# Mutating a minibinder against a bacterial acetyltransferase

Our target was a bacterial 2,3,4,5-tetrahydropyridine-2,6-dicarboxylate N-acetyltransferase.

The target sequence: MLEPFANKLPRVDPSAFVHPAAVLIGDVVVGAQSSVWPNVTLRGDDGPIVIGSCSSIQDNTVIHCTEGLSHTVVGDRVTVGHSVILHGCTVHDEALIGMGAVLLDNAVVESGALVAAGTLVPPGKVVRAGTLVAGNPMRVMRECRDKDREMIAFSWRAYVERAAEYLSAK

The starting binder: MDKEIEEEAERKLRERGLLEKFKEKVRKTKEEGNDDPVDVVVYFMHVHGALNFDLLLKYAEILFKR

Backbone model:
Amino acid sequence: MLEPFANKLPRVDPSAFVHPAAVLIGDVVVGAQSSVWPNVTLRGDDGPIVIGSCSSIQDNTVIHCTEGLSHTVVGDRVTVGHSVILHGCTVHDEALIGMGAVLLDNAVVESGALVAAGTLVPPGKVVRAGTLVAGNPMRVMRECRDKDREMIAFSWRAYVERAAEYLSAK
Amino acid sequence: MDKEIEEEAERKLRERGLLEKFKEKVRKTKEEGNDDPVDVVVYFMHVHGALNFDLLLKYAEILFKR
């Protein structure tokens, strides 16, 4: 469901899939071939929310920010797992955010990083490119290996394909 | 303490019906020549959900020693 706020209406690329049970409010952009799954809330009333291309925002995820302090940006080919909280953070291309993770104001996840399920990324924390982090609060566990990069690639490709299936099943 | 950690980890895993699956994941990881308990926990939680990462990591480390 797309709702305007303060004369701003969510803008969704024609090739993106937004499930009817998702709620998008106000200043929200969803790029090409991206997908937004059931019971997701993208609340762009306290600042803009930008979702790039080929990225998935999976079931029960909430995206918001703190007015005057932060805004949320998700890049291209990003996986945002189930029940994630993205609150005023930046997630760069080809990162994977495991289910149940929480990313707080002005946190930055650099390209190709893997944030394990259930991880807390505190405000202002930077997850460096190509690293695997885990825990609450997060710790750097190691550099990503080929298997991690393969999982990340498989994940965003699988969701691009599944989103296309949902669009064509109309 | 290893004993207290093991007891707590097994209790939490058993409550969710996941204890044997976790032990199997450790065993298979070792059989592949992979001695990294981080891989066990990260990939296990990727499938089964957000559990206590630190507790499971310590438990996996104990199991790797056996």
């Amino acid at each position: 469901m797309l709702e305007p706020f303060a004369n701003k209406l969510p803008r969704v690329d024609p090739s993106a899939f937004v499930h009817p049970a998702a709620v998008l409010i106000g200043d929200v952009v969803v790029g090409a071939q991206s997908s937004v799954w059931p019971n997701v809330t993208l609340r762009g009333d306290d600042g803009p929310i930008v979702i790039g291309s080929c990225s998935s925002i999976q079931d029960n995820t909430v995206i918001h920010c703190t007015e005057g302090l932060s805004h949320t940006v998700v890049g291209d080919r990003v996986t945002v797992g189930h029940s994630v909280i993205l609150h005023g953070c930046t997630v760069h291309d080809e990162a994977l955010i495991g289910m149940g993770a929480v990313l707080l104001d002005n946190a930055v996840v650099e390209s190709g990083a893997l944030v394990a399920a259930g991880t807390l990324v505190p405000p202002g924390k930077v997850v460096r490119a190509g690293t695997l982090v885990a825990g609450n609060p997060m710790r750097v566990m190691r550099e990503c290996r080929d298997k991690d990069r393969e999982m990340i690639a498989f994940s965003w490709r699988a969701y691009v394909e599944r989103a296309a299936e949902y669009l064509s099943a109309k | 303490m290893d004993k207290e950690i093991e007891e707590e980890a097994e209790r939490k895993l058993r409550e969710r019906g996941l204890l044997e699956k976790f032990k199997e994941k450790v065993r298979k990881t070792k059989e592949e020549g992979n001695d990294d308990p981080v891989d066990v926990v990260v990939y296990f939680m990727h499938v089964h959900g957000a559990l206590n990462f630190d507790l499971l990591l310590k438990y996996a480390e104990i199991l790797f020693k056996r």

Every structure and binding effect you will meet here was computed, not measured.

## Phe53Tyr

With Phe53Tyr, predicted binding suffered badly. In the parent, our best binder so far, this helix 4 phenylalanine lay against the target's Ala134, Gly135 and Met141. The variant could not be placed reliably, perhaps because a hydroxyl suited that largely nonpolar patch poorly.

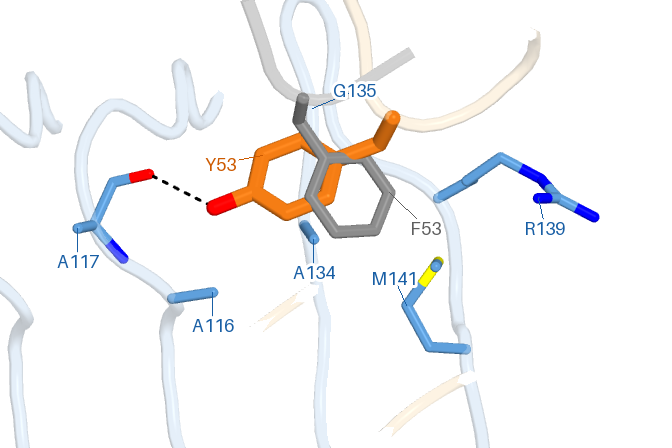
Phe53Tyr near Ala134, Gly135 and Met141, with the old side chain gray, the new one orange and target residues blue. In every panel, a dashed line is a polar contact in that particular model; a bond that most other predictions lack is treated as absent in the text.

## Tyr43Glu + Met45His + Ala50Arg

Against the parent, Tyr43Glu + Met45His + Ala50Arg was predicted to be a far poorer binder. On helix 3, Tyr43 had hydrogen-bonded to the target's Lys147 backbone and Asp148, while Met45 covered its Ala117. Loop residue Ala50 had grazed the target's Met99, Ala117 and Gly118. No dependable complex emerged, and we could not apportion blame.

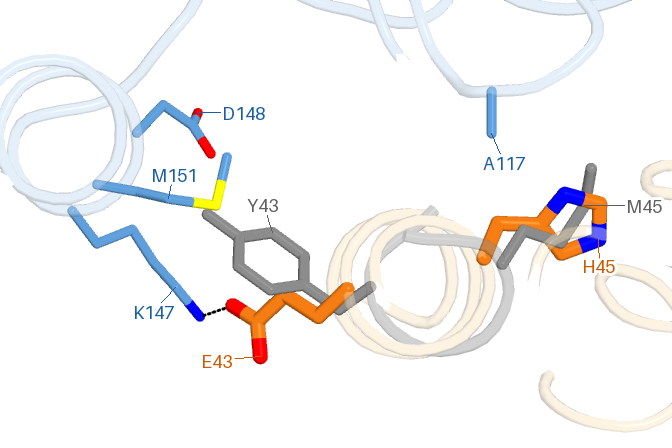
Tyr43Glu + Met45His beside target Ala117, Lys147, Asp148 and Met151.

## Asp39Asn + Met45Gly

When Asp39Asn + Met45Gly went in, the computed verdict was severe impairment. Asp39, on helix 3, had formed salt bridges with the target's Arg142, Arg145 and Lys147. Asparagine removed that charge, while glycine removed a nonpolar side chain and may have loosened the helix. The binding geometry became uncertain.

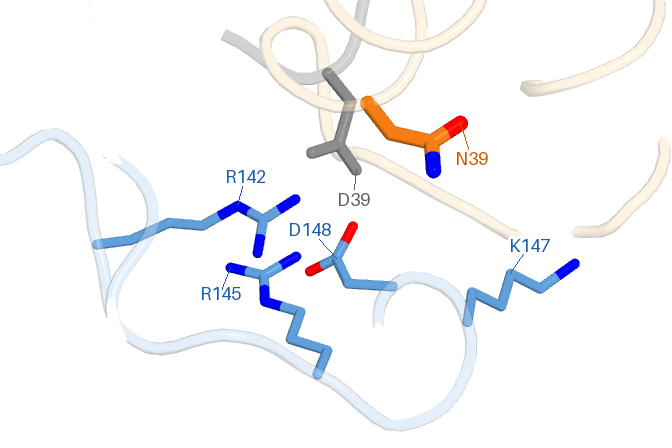
Asp39Asn beside target Arg142, Arg145 and Lys147.

## Asn34Asp + Ala50Pro

As for Asn34Asp + Ala50Pro, predicted binding improved, and this variant became the parent. Both mutations lay in loops. Asn34 had only brushed the target's Lys147, whereas aspartate formed a salt bridge with it. Proline turned alanine's faint contact with the target's Met99, Ala117 and Gly118 into close packing. Either could have supplied the gain.

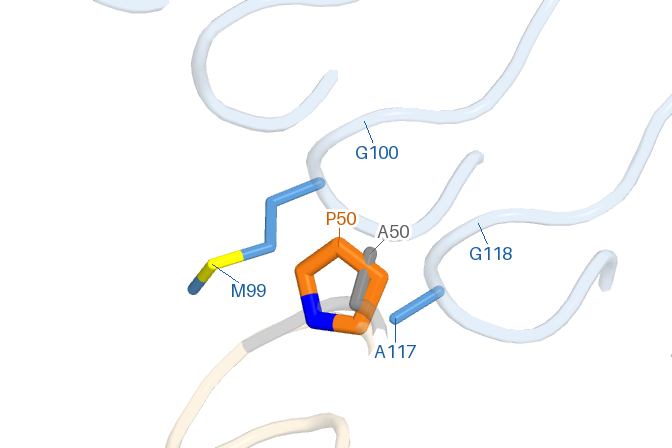
Ala50Pro against target Met99, Ala117 and Gly118.

## Asp36Lys + Val42Met

Next to the new parent, Asp36Lys + Val42Met was expected to bind far more weakly. Reversing the charge at loop position 36 erased its salt bridges to the target's Arg142 and Arg145. On helix 3, methionine kept valine's contact with target Leu132 but traded Ala116 for Leu114. The binder's Asp35 took up Arg145 and Lys147, but its Asp34 and Asp39 let go of that lysine.

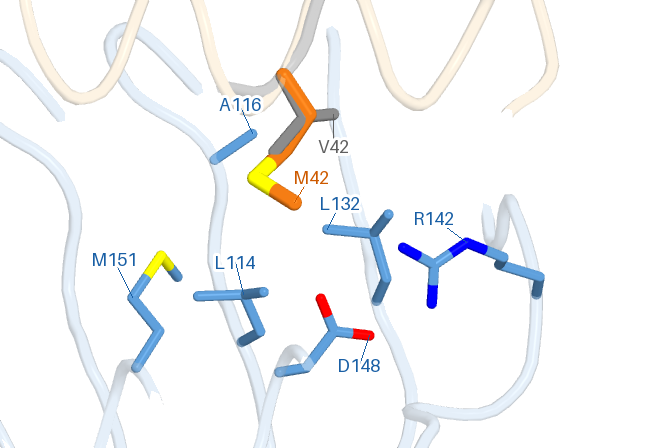
Val42Met among target Leu114, Ala116 and Leu132.

## His46Leu + Phe53Tyr

Introducing His46Leu + Phe53Tyr brought a prediction of impaired binding. His46, on helix 3, had rested against the target's Leu96 and Met151, which leucine only skimmed. Tyr53 found a place this time, on target Ala134 and Met141, but missed Gly135. The binder's Tyr43 also lost its hydrogen bond to the target's Lys147 backbone.

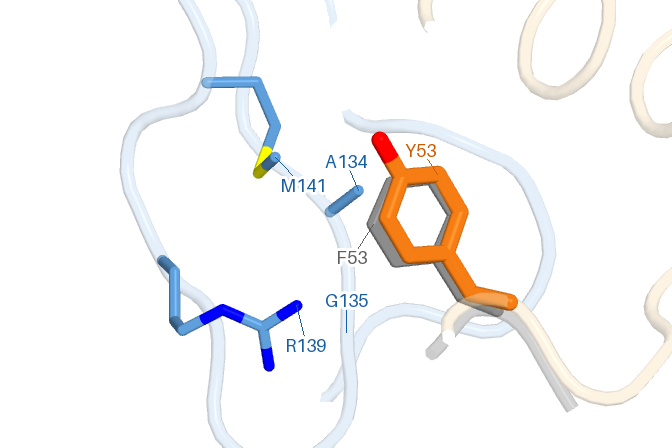
Phe53Tyr beside target Ala134, Gly135 and Met141.

## Gly49Met + Phe53Ile

With Gly49Met + Phe53Ile, modelled binding fell sharply. Methionine added bulk to a binder loop yet, like glycine, hardly reached the target's Met99. Isoleucine made only glancing contact with phenylalanine's partners on the target. The cost may have come from that looser fit or from losing a flexible glycine.

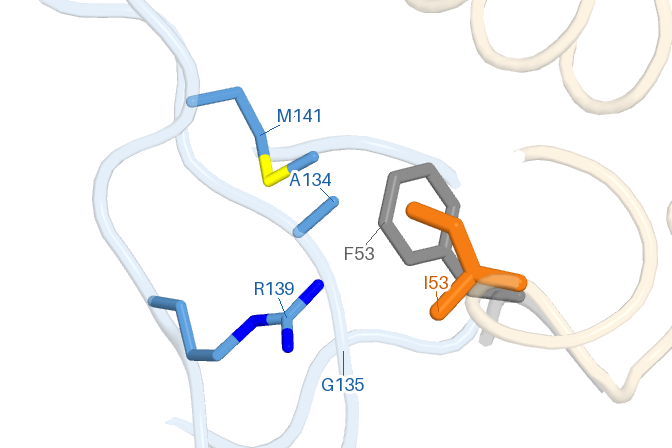
Phe53Ile near target Ala134, Gly135 and Met141.

## Met45Arg + Pro50Glu + Asp54Glu

Relative to the parent, Met45Arg + Pro50Glu + Asp54Glu was predicted to bind much worse. Charges replaced the nonpolar side chains around the target's Ala117, plausibly a costly place to bury them. Glutamate also lengthened the helix 4 acid that had paired with target Arg139. No trustworthy arrangement remained to inspect.

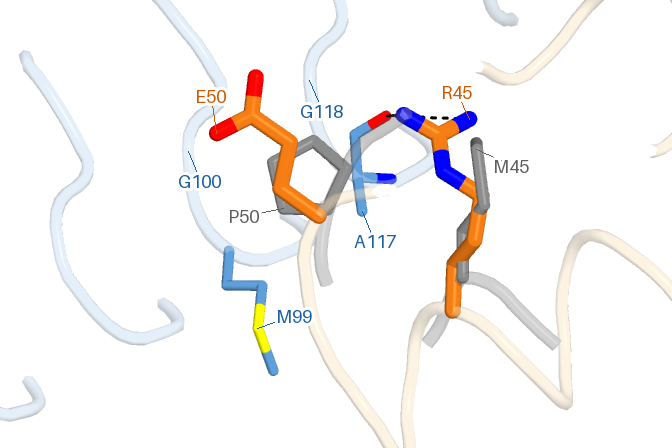
Met45Arg + Pro50Glu near target Met99, Ala117 and Gly118.

## Tyr43Phe

When Tyr43Phe came in alone, the computed verdict was a large loss. Notice that only a hydroxyl was removed. Tyrosine had hydrogen-bonded to the target's Asp148 side chain and the backbone of Lys147 and Asp148, while phenylalanine kept just the contact with Met151. The binder's Asp39 also lost target Arg145 and sat near the like-charged Asp148. That hydroxyl apparently anchored the region.

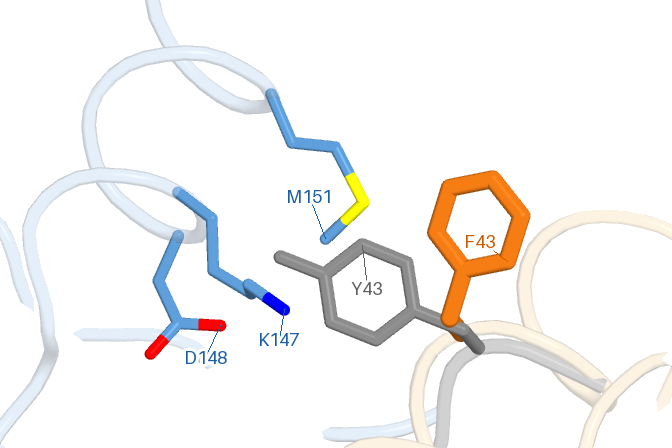
Tyr43Phe beside target Lys147, Asp148 and Met151.

## Phe53Leu

In the case of Phe53Leu, predicted binding improved, giving us a new parent. Leucine kept only Ala134 of phenylalanine's target partners. Elsewhere, the binder's Val38 gained target Leu132, while its Met45 eased away from Ala117. The smaller side chain may have let the binder settle differently, though these contacts did not fully explain the gain.

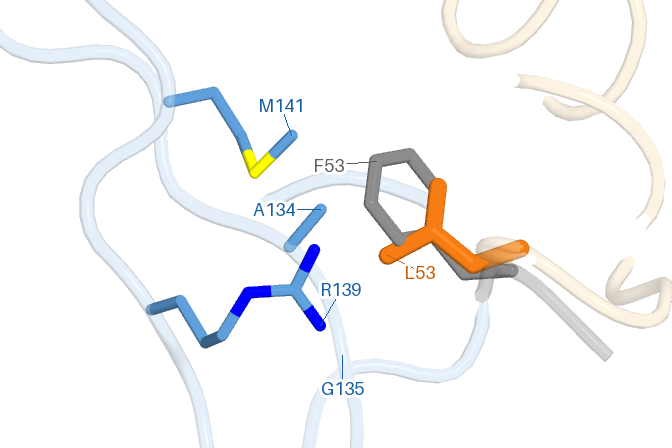
Phe53Leu beside target Ala134, Gly135 and Met141.

## Leu57Glu

Against that parent, Leu57Glu was expected to be a much poorer binder. This helix 4 leucine had lightly touched the target's Arg139 and Met141, and glutamate formed a salt bridge with the arginine. So why the loss? The contacts did not say, although leucine may have supported the binder's own fold.

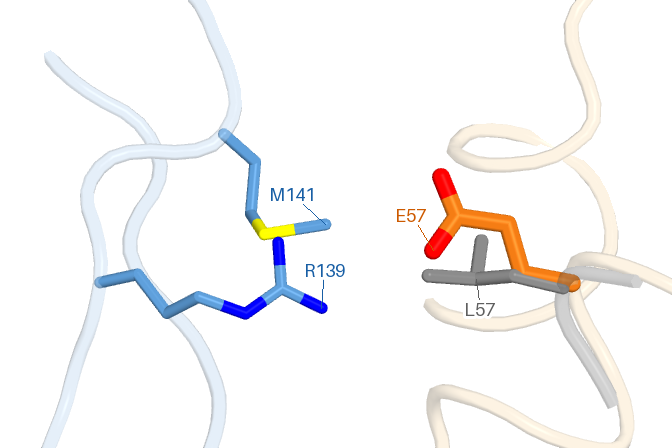
Leu57Glu near target Arg139 and Met141.

## Asp34Arg + Leu53Lys + Leu57Phe

Once Asp34Arg + Leu53Lys + Leu57Phe was introduced, the prediction was heavy impairment. Arginine replaced an acidic partner of the target's Lys147, lysine brought charge to the position facing its Ala134, and phenylalanine added bulk near its Arg139. Charge repulsion was a plausible contributor, but the complex was too uncertain to show it.

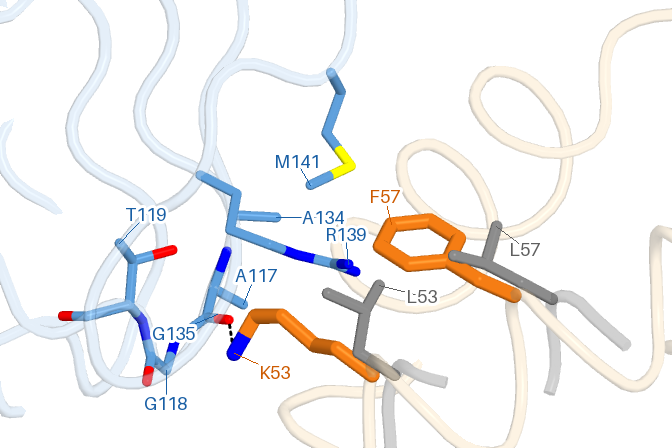
Leu53Lys + Leu57Phe near target Ala134, Arg139 and Met141.

## Leu53Trp + Asp54Ser

For Leu53Trp + Asp54Ser, computed binding dropped steeply. Tryptophan reached beyond the target's Ala134 to Gly135 and Met141, but the binder's Val38 lost target Leu132. Serine gave up aspartate's salt bridge to target Arg139. Whatever the broader ring offered, it did not offset the losses.

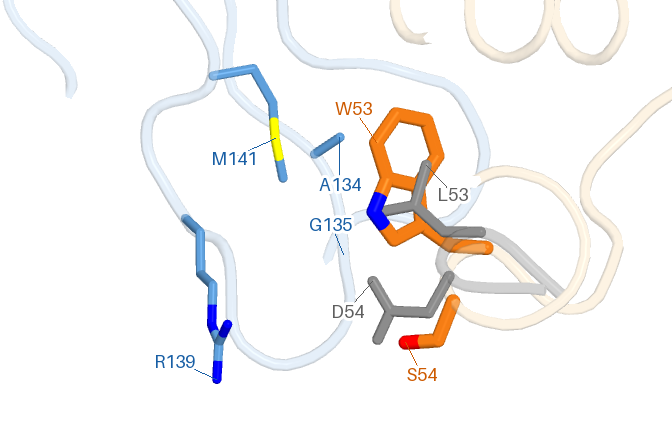
Leu53Trp + Asp54Ser beside target Ala134, Arg139 and Met141.

## Asp36Glu + Met45Trp + Pro50Trp

Compared with the parent, Asp36Glu + Met45Trp + Pro50Trp was predicted to bind far less well. Glutamate preserved the charge facing the target's Arg142 and Arg145, with a longer reach. The tryptophans may have crowded its Ala117 and Gly118, where proline had fitted closely, but no reliable placement was found.

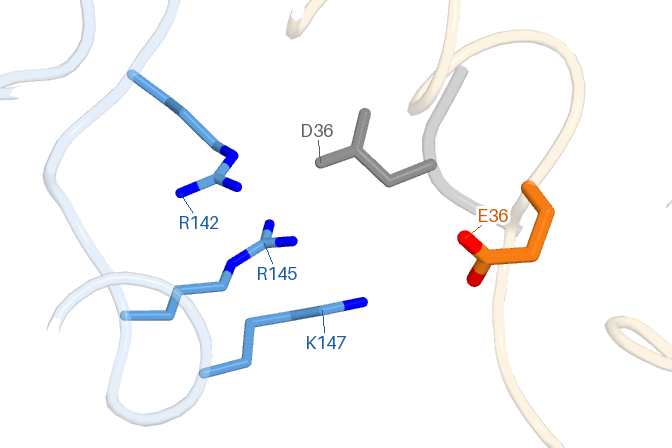
Asp36Glu near target Arg142 and Arg145, with the variant laid onto the parent's pose.

## Asp39Tyr + Leu53Val + Phe64Leu

When Asp39Tyr + Leu53Val + Phe64Leu went in, the computed verdict was improvement, and we carried all three forward. Tyrosine surrendered aspartate's salt bridges but still lay along the target's Lys147. Other binder acids stepped in, Glu32 pairing with that lysine and Asp34 with target Arg145. Valine kept the contact with target Ala134, while position 64, on helix 4, made no lasting contact before or after. No mutation could be credited alone.

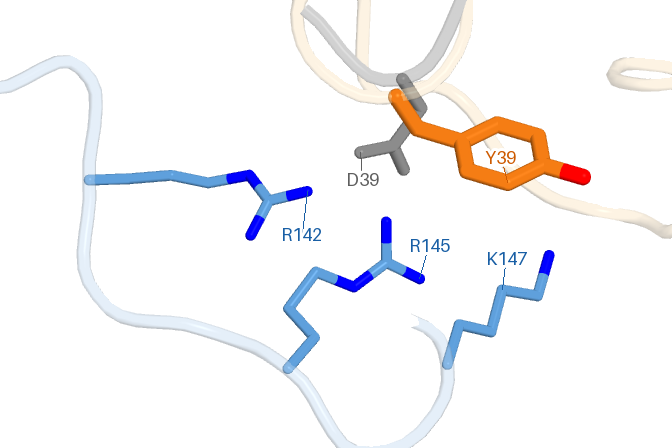
Asp39Tyr beside target Arg142, Arg145 and Lys147.

## Pro50Ile

With Pro50Ile, predicted binding suffered greatly. Proline had nestled against the target's Ala117 and Gly118, whereas the isoleucine variant had no well-defined bound position. Nonpolar character was evidently not enough, and proline's compact shape or its restraint on the loop probably mattered.

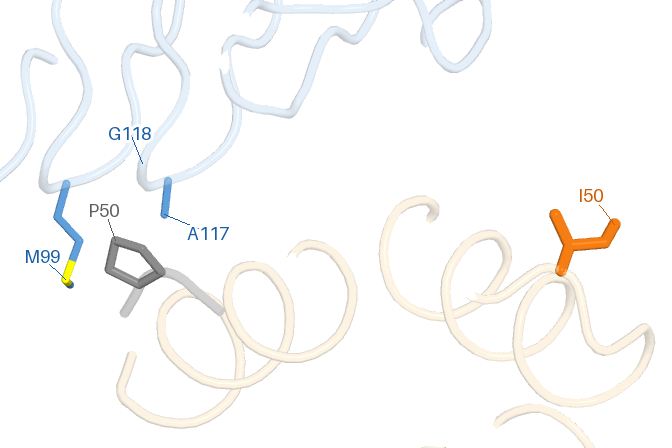
Pro50Ile near target Ala117 and Gly118, with the variant laid onto the parent's pose.

## What the predictions favored

The best design carried Asn34Asp + Asp39Tyr + Ala50Pro + Phe53Val + Phe64Leu. It was predicted to bind far better than the start, with a confidently modelled interface.

Its sequence: MDKEIEEEAERKLRERGLLEKFKEKVRKTKEEGDDDPVYVVVYFMHVHGPLNVDLLLKYAEILLKR

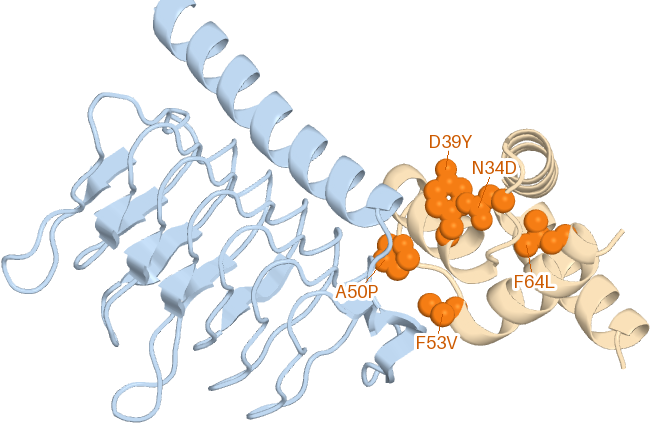
The final complex, with the target pale blue, the binder pale orange and side chains that differ from the start as orange spheres.

So what did this target want? The predictions favored acids at binder positions 32, 34 and 36, facing the target's Arg142, Arg145 and Lys147, and another at 54 for its Arg139. Position 39 could do without a charge when neighboring acids covered that basic cluster. Binder Tyr43 needed its hydroxyl for the target's Lys147 backbone and Asp148.

For packing, the models favored binder Val38 and Val42 around target Leu132, His46 against Leu96 and Met151, Pro50 against Ala117 and Gly118, and leucine or valine at 53 against Ala134. They argued against tyrosine at 53, isoleucine at 50 and glutamate at 57. Less certainly, because those mutations came in groups, they also discouraged positive charge facing the basic cluster, and bulky or charged residues at binder positions 45, 50 and 53.